# Tuning a minibinder against a *Physella acuta* phospholipase A2-like protein

The target was the acidic phospholipase A2-like protein of *Physella acuta*, or possibly one domain of it.

Target sequence: MSFLVYISLACLAMAYAHPSNGGQSDKRDLLQLGILLGTVTGNAALNYNGYGCFCGEGGFGTPVDEVDRCCQVHDDCYDALSVHGCNPKAVTYHYTCSGHNCHCNTHTSSCADRACTCDIDFANCVAAQPYDGRFYHYNHDNC

Starting binder sequence: NYTPEELRLNREFLQFVMDTTDDFFASGPKELEDEFIATVFAANELALKKKFKEGMEKIEKFLAQ

Backbone model:
Amino acid sequence: MSFLVYISLACLAMAYAHPSNGGQSDKRDLLQLGILLGTVTGNAALNYNGYGCFCGEGGFGTPVDEVDRCCQVHDDCYDALSVHGCNPKAVTYHYTCSGHNCHCNTHTSSCADRACTCDIDFANCVAAQPYDGRFYHYNHDNC
Amino acid sequence: NYTPEELRLNREFLQFVMDTTDDFFASGPKELEDEFIATVFAANELALKKKFKEGMEKIEKFLAQ
Repeated sequence: MSFLVYISLACLAMAYAHPSNGGQSDKRDLLQLGILLGTVTGNAALNYNGYGCFCGEGGFGTPVDEVDRCCQVHDDCYDALSVHGCNPKAVTYHYTCSGHNCHCNTHTSSCADRACTCDIDFANCVAAQPYDGRFYHYNHDNC
Repeated sequence: NYTPEELRLNREFLQFVMDTTDDFFASGPKELEDEFIATVFAANELALKKKFKEGMEKIEKFLAQ
């Protein structure tokens, strides 16, 4: 049996949203996060999929640069929500943008608002960093 | 470097994306989810080039088929 059964790849058009359960919520999160990221950074969101050691699917090792560190922090942000029973990939949030400046519409302690905060902070973190094409689809053997 | 009109169209585009995404995942055909996602990302690339109406039209054409 191949552990690369590629369920994560074959079930999704999207490698970033490697699902712990492969469901519709992961695809929705991909769209939700990706549109926000693209809007804030001005860069196509898929350019960050598979970037470095932490952007996209899972992550381990040491971040290769500051974009990758933003992704590591975002992974940790999602993990913290999950520990408290909030699945950030399963919630819909709404945000407002003025150009590249985006904000969550509400800031309660709800799962949706906390997921939005994780994603807004991530997008702002990435937007402040230079993009290095050497780390696109990075070989995780080097992590 | 957005004009007031471009800011308005950007907000309109994002609201349209949020509304159509909510609707599609609530009641749309599951077998078309990957194609819908790809279409929305392509529309967003048009919006990054300030082609907001063209982006919305791309999504509308997908949903009309």

Every structure and binding outcome here was computed, and none was measured.

## Candidate 1

The binder changes D22->E/E33->N replaced an aspartate that hydrogen-bonded to target H94 and a glutamate that engaged target Q24 and K27. In the prediction, the pair seemed to hurt binding badly. No reliable complex emerged, leaving unclear whether added length or lost charge mattered more.

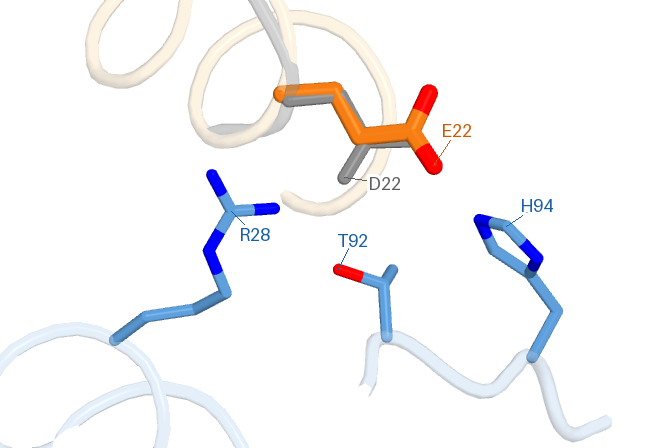
Binder D22->E overlaid on the earlier pose near target R28, T92 and H94, with the old side chain gray, the new orange and target residues blue. In every panel, a dashed line is a polar contact in that particular model; some don't hold up in repeat predictions, and the text doesn't count them.

## Candidate 2

F36->I removed a ring in the binder's second helix that rested against target L31. This binder was expected to bind far less avidly than the incumbent. Its placement was uncertain, but isoleucine may have covered the leucine less well.

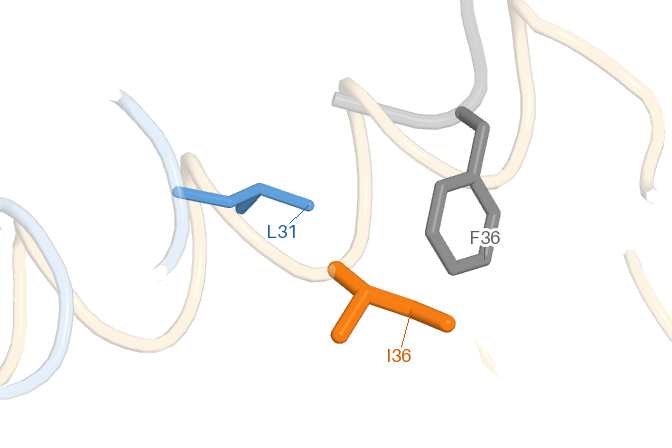
Binder F36->I overlaid on the earlier pose beside target L31.

## Candidate 3

D34->Q/E45->D altered binder D34, which touched target A13 and formed a salt bridge with K27, and binder E45, which touched target A44. According to the prediction, the variant bound far worse than the incumbent. It found no dependable position. Losing the salt bridge was a plausible cause, though neither change was isolated.

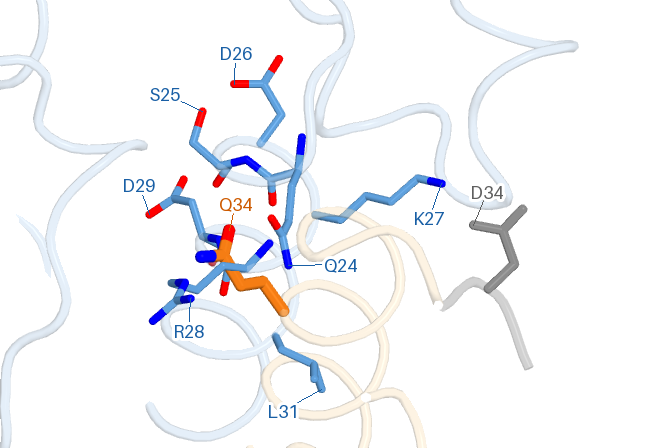
Binder D34->Q overlaid on the earlier pose near target Q24, K27 and R28.

## Candidate 4

F36->L put leucine in place of the binder ring lying against target L31. The change seemed to weaken modelled binding sharply. The complex was again uncertain. With both isoleucine and leucine faring poorly, this position probably needed phenylalanine's size or flat face as well as its hydrophobicity.

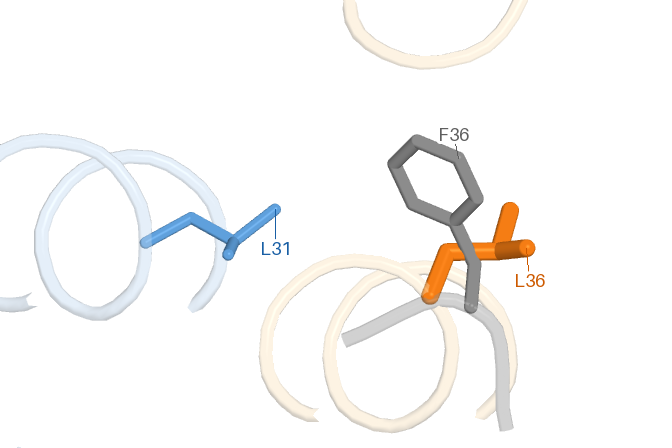
Binder F36->L overlaid on the earlier pose beside target L31.

## Candidate 5

M18->L/V40->W replaced binder M18, against target H94 and Y95, and binder V40, against target L31 and I35. The resulting binder was expected to hold the target much less avidly than the incumbent. Its contacts could not be trusted, though tryptophan might have crowded a space suited to valine.

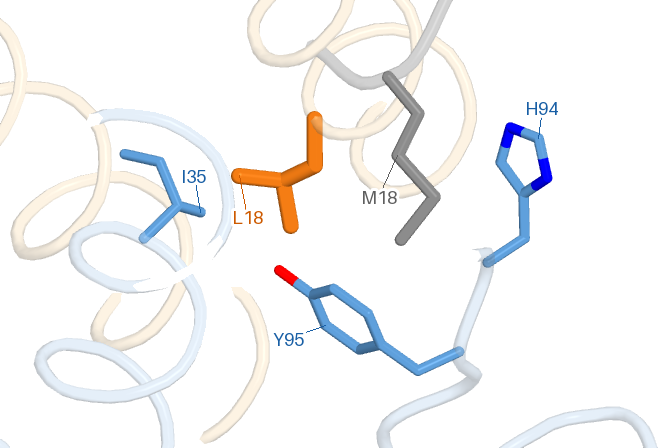
Binder M18->L overlaid on the earlier pose near target I35, H94 and Y95.

## Candidate 6

D22->N neutralized the binder aspartate that hydrogen-bonded to target H94. The prediction had this variant binding far worse than the incumbent. The asparagine only grazed target T92 and H94, and binder M18 also lost touch with that histidine. Because asparagine nearly matches aspartate in shape, the charged carboxylate probably mattered.

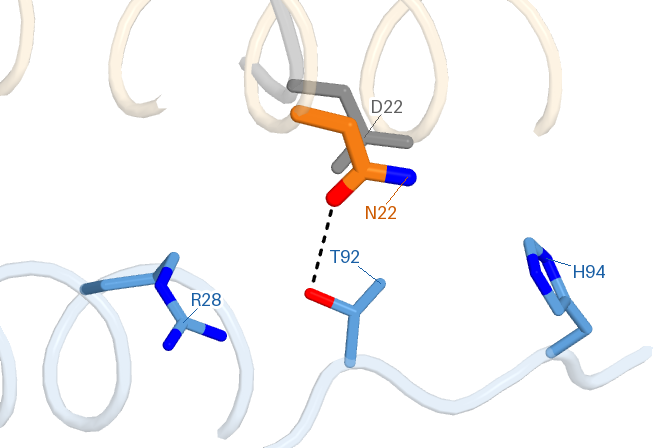
Binder D22->N near target R28, T92 and H94.

## Candidate 7

I37->A/F41->E changed binder I37, which touched target K27 and L31, and binder F41, which covered target L30, L31, G34 and I35. Together they appeared very damaging to predicted binding. No convincing arrangement formed, perhaps because the pair removed hydrophobic bulk and brought a charge to a nonpolar patch.

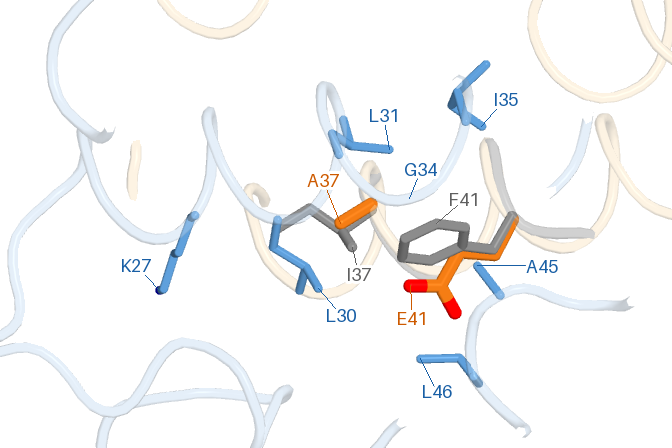
Binder I37->A/F41->E overlaid on the earlier pose near target K27, L30, L31, G34 and I35.

## Candidate 8

D22->H/L48->Y put rings in place of the binder's hydrogen-bond partner for target H94 and its leucine against target G42. This binder was computed to bind far less avidly than the incumbent. It could not be placed reliably. Losing the aspartate may have sufficed, so tyrosine's effect remained unknown.

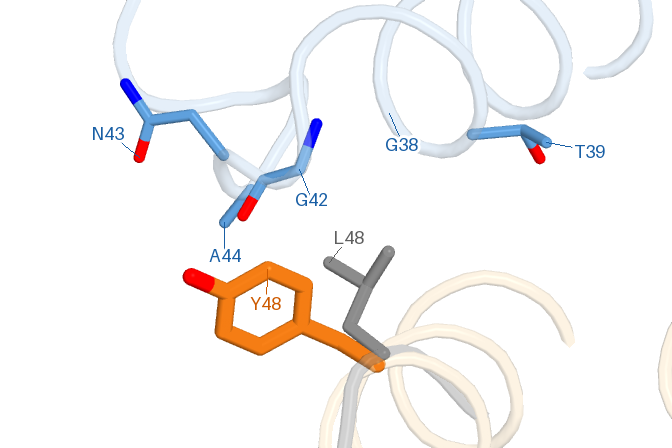
Binder L48->Y overlaid on the earlier pose near target G38, G42 and N43.

## Candidate 9

V17->I/K30->W enlarged binder residues that only brushed target I35 and Q24, respectively. According to the prediction, the variant bound much worse than the incumbent. Its position was unresolved, and the faint original contacts did not explain the loss.

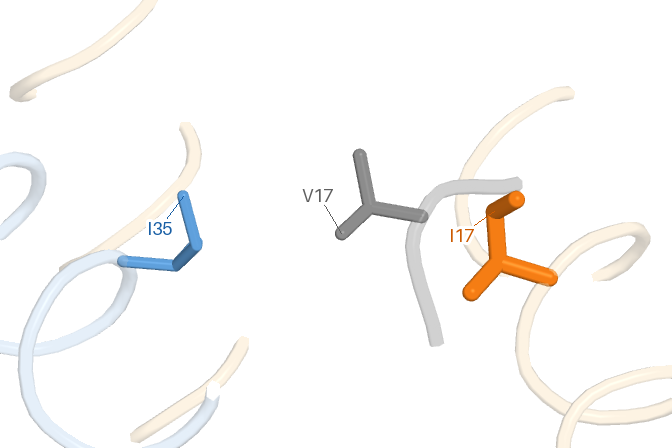
Binder V17->I overlaid on the earlier pose beside target I35.

## Candidate 10

N10->Q/L14->I altered the binder's first helix, where N10 hydrogen-bonded to the backbone of target G99 and L14 touched target C97. The pair seemed to help predicted binding greatly, and this candidate became the incumbent.

The glutamine kept the hydrogen bond and lay against target C97 and G99, while the isoleucine met target Y95 and C97. A closer fit along this strand and loop probably outweighed contacts lost elsewhere, including that of binder M18 with target Y95. Neither change could be credited alone.

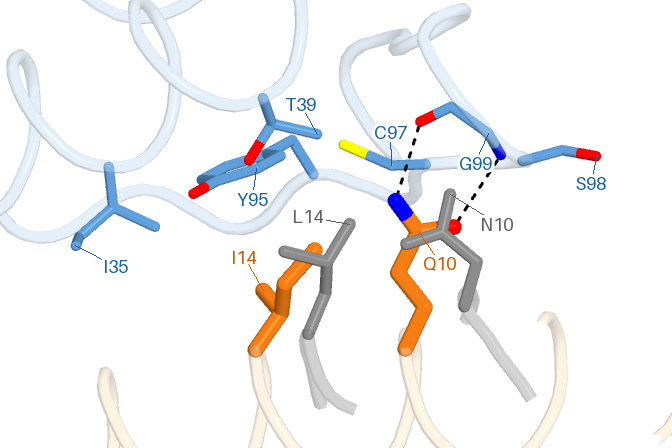
Binder N10->Q/L14->I near target Y95, C97 and G99.

## Candidate 11

Q10->H/Q65->F replaced the binder's new glutamine, against target C97 and G99, and its last residue, which had no lasting target contact. This binder was expected to bind far less avidly than the incumbent. The histidine kept the backbone hydrogen bond but missed target C97. Despite gains elsewhere, binder F25 lost target Q24 and binder E33 lost its salt bridge to target K27, suggesting an unfavorable shift across the interface.

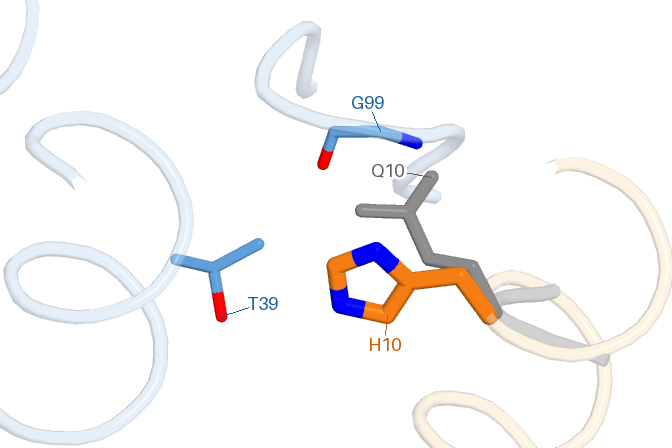
Binder Q10->H near target T39 and G99, with the old binder overlaid on the new pose.

## Candidate 12

M18->Q made a polar residue of the binder methionine, which by then touched target Q32. According to the prediction, the variant bound better than the incumbent, which it replaced. The glutamine lay against target H94 and Y95 and hydrogen-bonded to the latter's backbone. Binder F41 regained target I35, while binder I14 lost target C97. The amide probably helped by satisfying a backbone group while keeping a reach similar to methionine's.

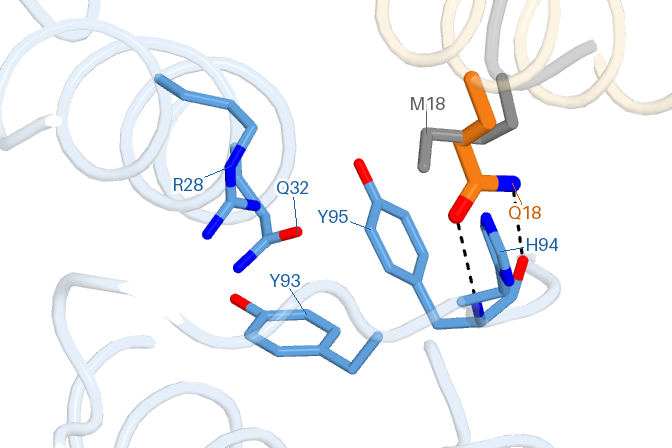
Binder M18->Q near target Q32, H94 and Y95.

## Candidate 13

I14->P/D22->N changed the binder residues that touched target Y95 and hydrogen-bonded to target H94, respectively. The pair seemed to hurt computed binding severely. The proline met target C97, but the asparagine lost the hydrogen bond. Binder Y2 and L7 came away from target G99 and S98, and binder Q10 lost its backbone hydrogen bond. Proline may have distorted the helix, compounding a change already costly alone.

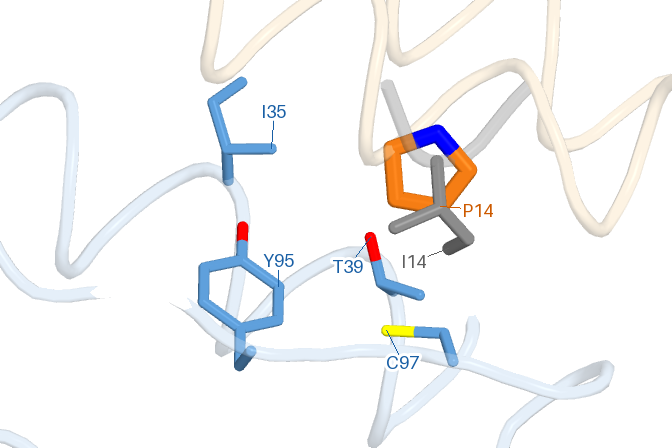
Binder I14->P near target Y95 and C97.

## Candidate 14

D22->L/E45->L swapped leucines for the binder acids contacting target H94 and A44. This binder was predicted to bind much less avidly than the incumbent. No trustworthy complex resulted. Leucine's side chain cannot hydrogen-bond to the histidine, which probably contributed.

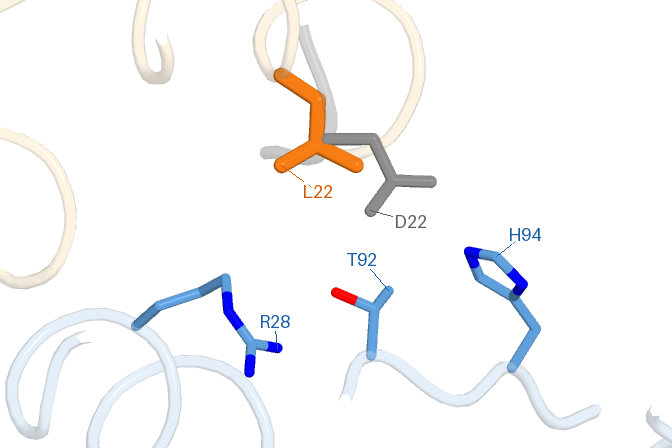
Binder D22->L overlaid on the earlier pose near target R28, T92 and H94.

## Candidate 15

V17->F/L48->I replaced binder V17, now resting on target I35, and binder L48, against target G42 and N43. In the prediction, the variant bound about as well as the incumbent, which was retained. The phenylalanine reached target L31 as well as I35, and the isoleucine met target G38 and G42. Other contacts appeared, but binder Q18 no longer rested against target Y95, possibly offsetting the gains.

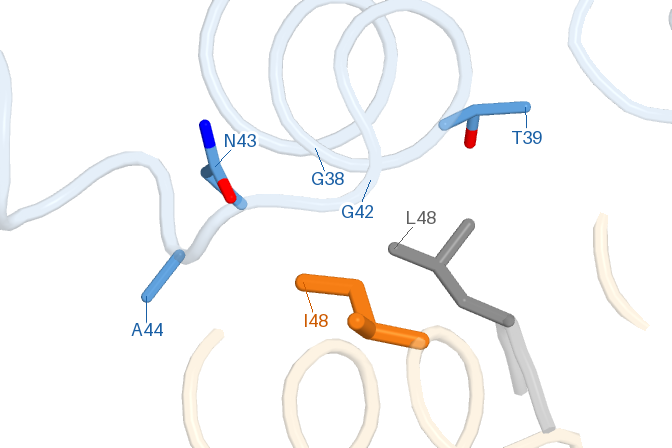
Binder L48->I near target G38, G42 and N43.

## Candidate 16

Y2->F/N44->H changed a binder loop residue touching target G99 and a second-helix residue touching target I35. The pair seemed to help modelled binding and was carried forward. The phenylalanine contacted target G99 and H100. The histidine kept target I35, reached G38 and hydrogen-bonded to T39. Its polar ring plausibly suited this mixed stretch of target helix, although either change could have contributed.

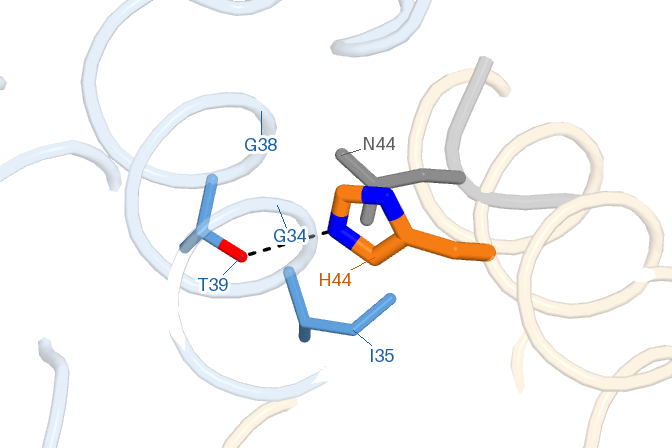
Binder N44->H near target I35, G38 and T39.

## Candidate 17

F41->L shrank a binder side chain spanning target L30, L31, G34, I35 and L46. This binder was expected to bind about as avidly as the incumbent and was not adopted. The leucine touched only target L31, binder F25 lost target Q24, and binder T21 moved from target L31 to R28. The thinner contacts did not explain the tolerance.

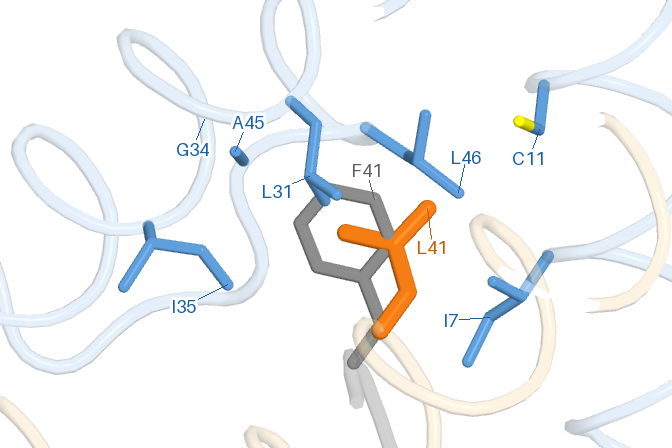
Binder F41->L near target L31, G34, I35 and L46.

## Candidate 18

F2->Y/I37->V restored the binder's tyrosine where phenylalanine touched target G99 and H100, and shortened its isoleucine against target K27. According to the prediction, the variant bound much like the incumbent, which stayed. The tyrosine kept only target G99, and the valine met target L31 instead. This hinted that binder H44 had supplied the earlier gain, unless the valine masked a loss.

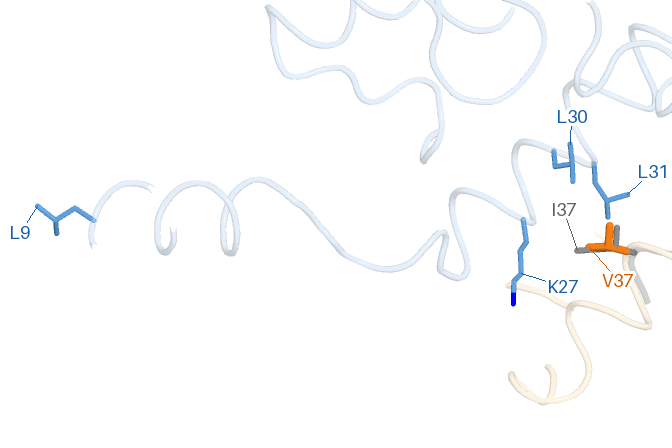
Binder I37->V near target K27, L30 and L31.

## What the predictions favored

The best design was candidate 16, carrying Y2->F/N10->Q/L14->I/M18->Q/N44->H. It had a confidently modelled interface and was predicted to bind far better than the starting binder.

Final binder sequence: NFTPEELRLQREFIQFVQDTTDDFFASGPKELEDEFIATVFAAHELALKKKFKEGMEKIEKFLAQ

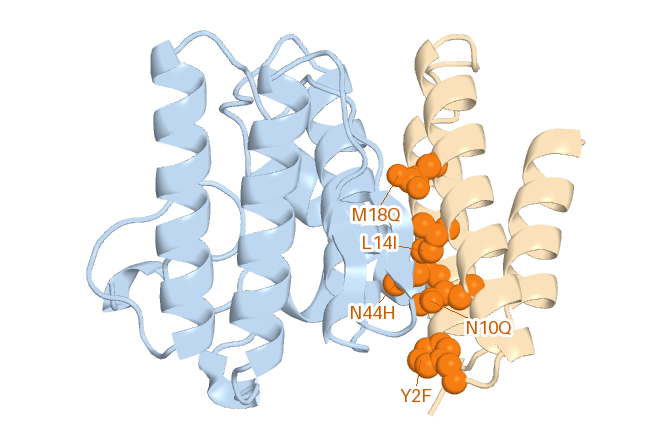
The final complex, with the target pale blue, the binder pale orange and side chains that differ from the start as orange spheres.

Along the target's H94 to G99 stretch, the predictions favored side chains that hydrogen-bonded to backbone: glutamines at binder positions 10 and 18, with hydrophobic I14 between them. Binder position 22 favored a short carboxylate, which in the final design engaged both target R28 and H94. Every candidate that replaced it fared far worse, though only asparagine was tried alone.

Against the target helix around L31 and I35, they favored a hydrophobic binder face built from aromatic F36, compact V40 and either phenylalanine or leucine at position 41. Polar contacts flanked it, with binder H44 reaching target T39 and binder E33 and D34 meeting target Q24 and K27.

The predictions argued most directly against neutralizing binder D22 or swapping binder F36 for a smaller aliphatic residue. Paired changes also cautioned, less firmly, against proline in the binder's first helix, removal of its acids near target K27, great bulk at its position 40 and negative charge at its position 41.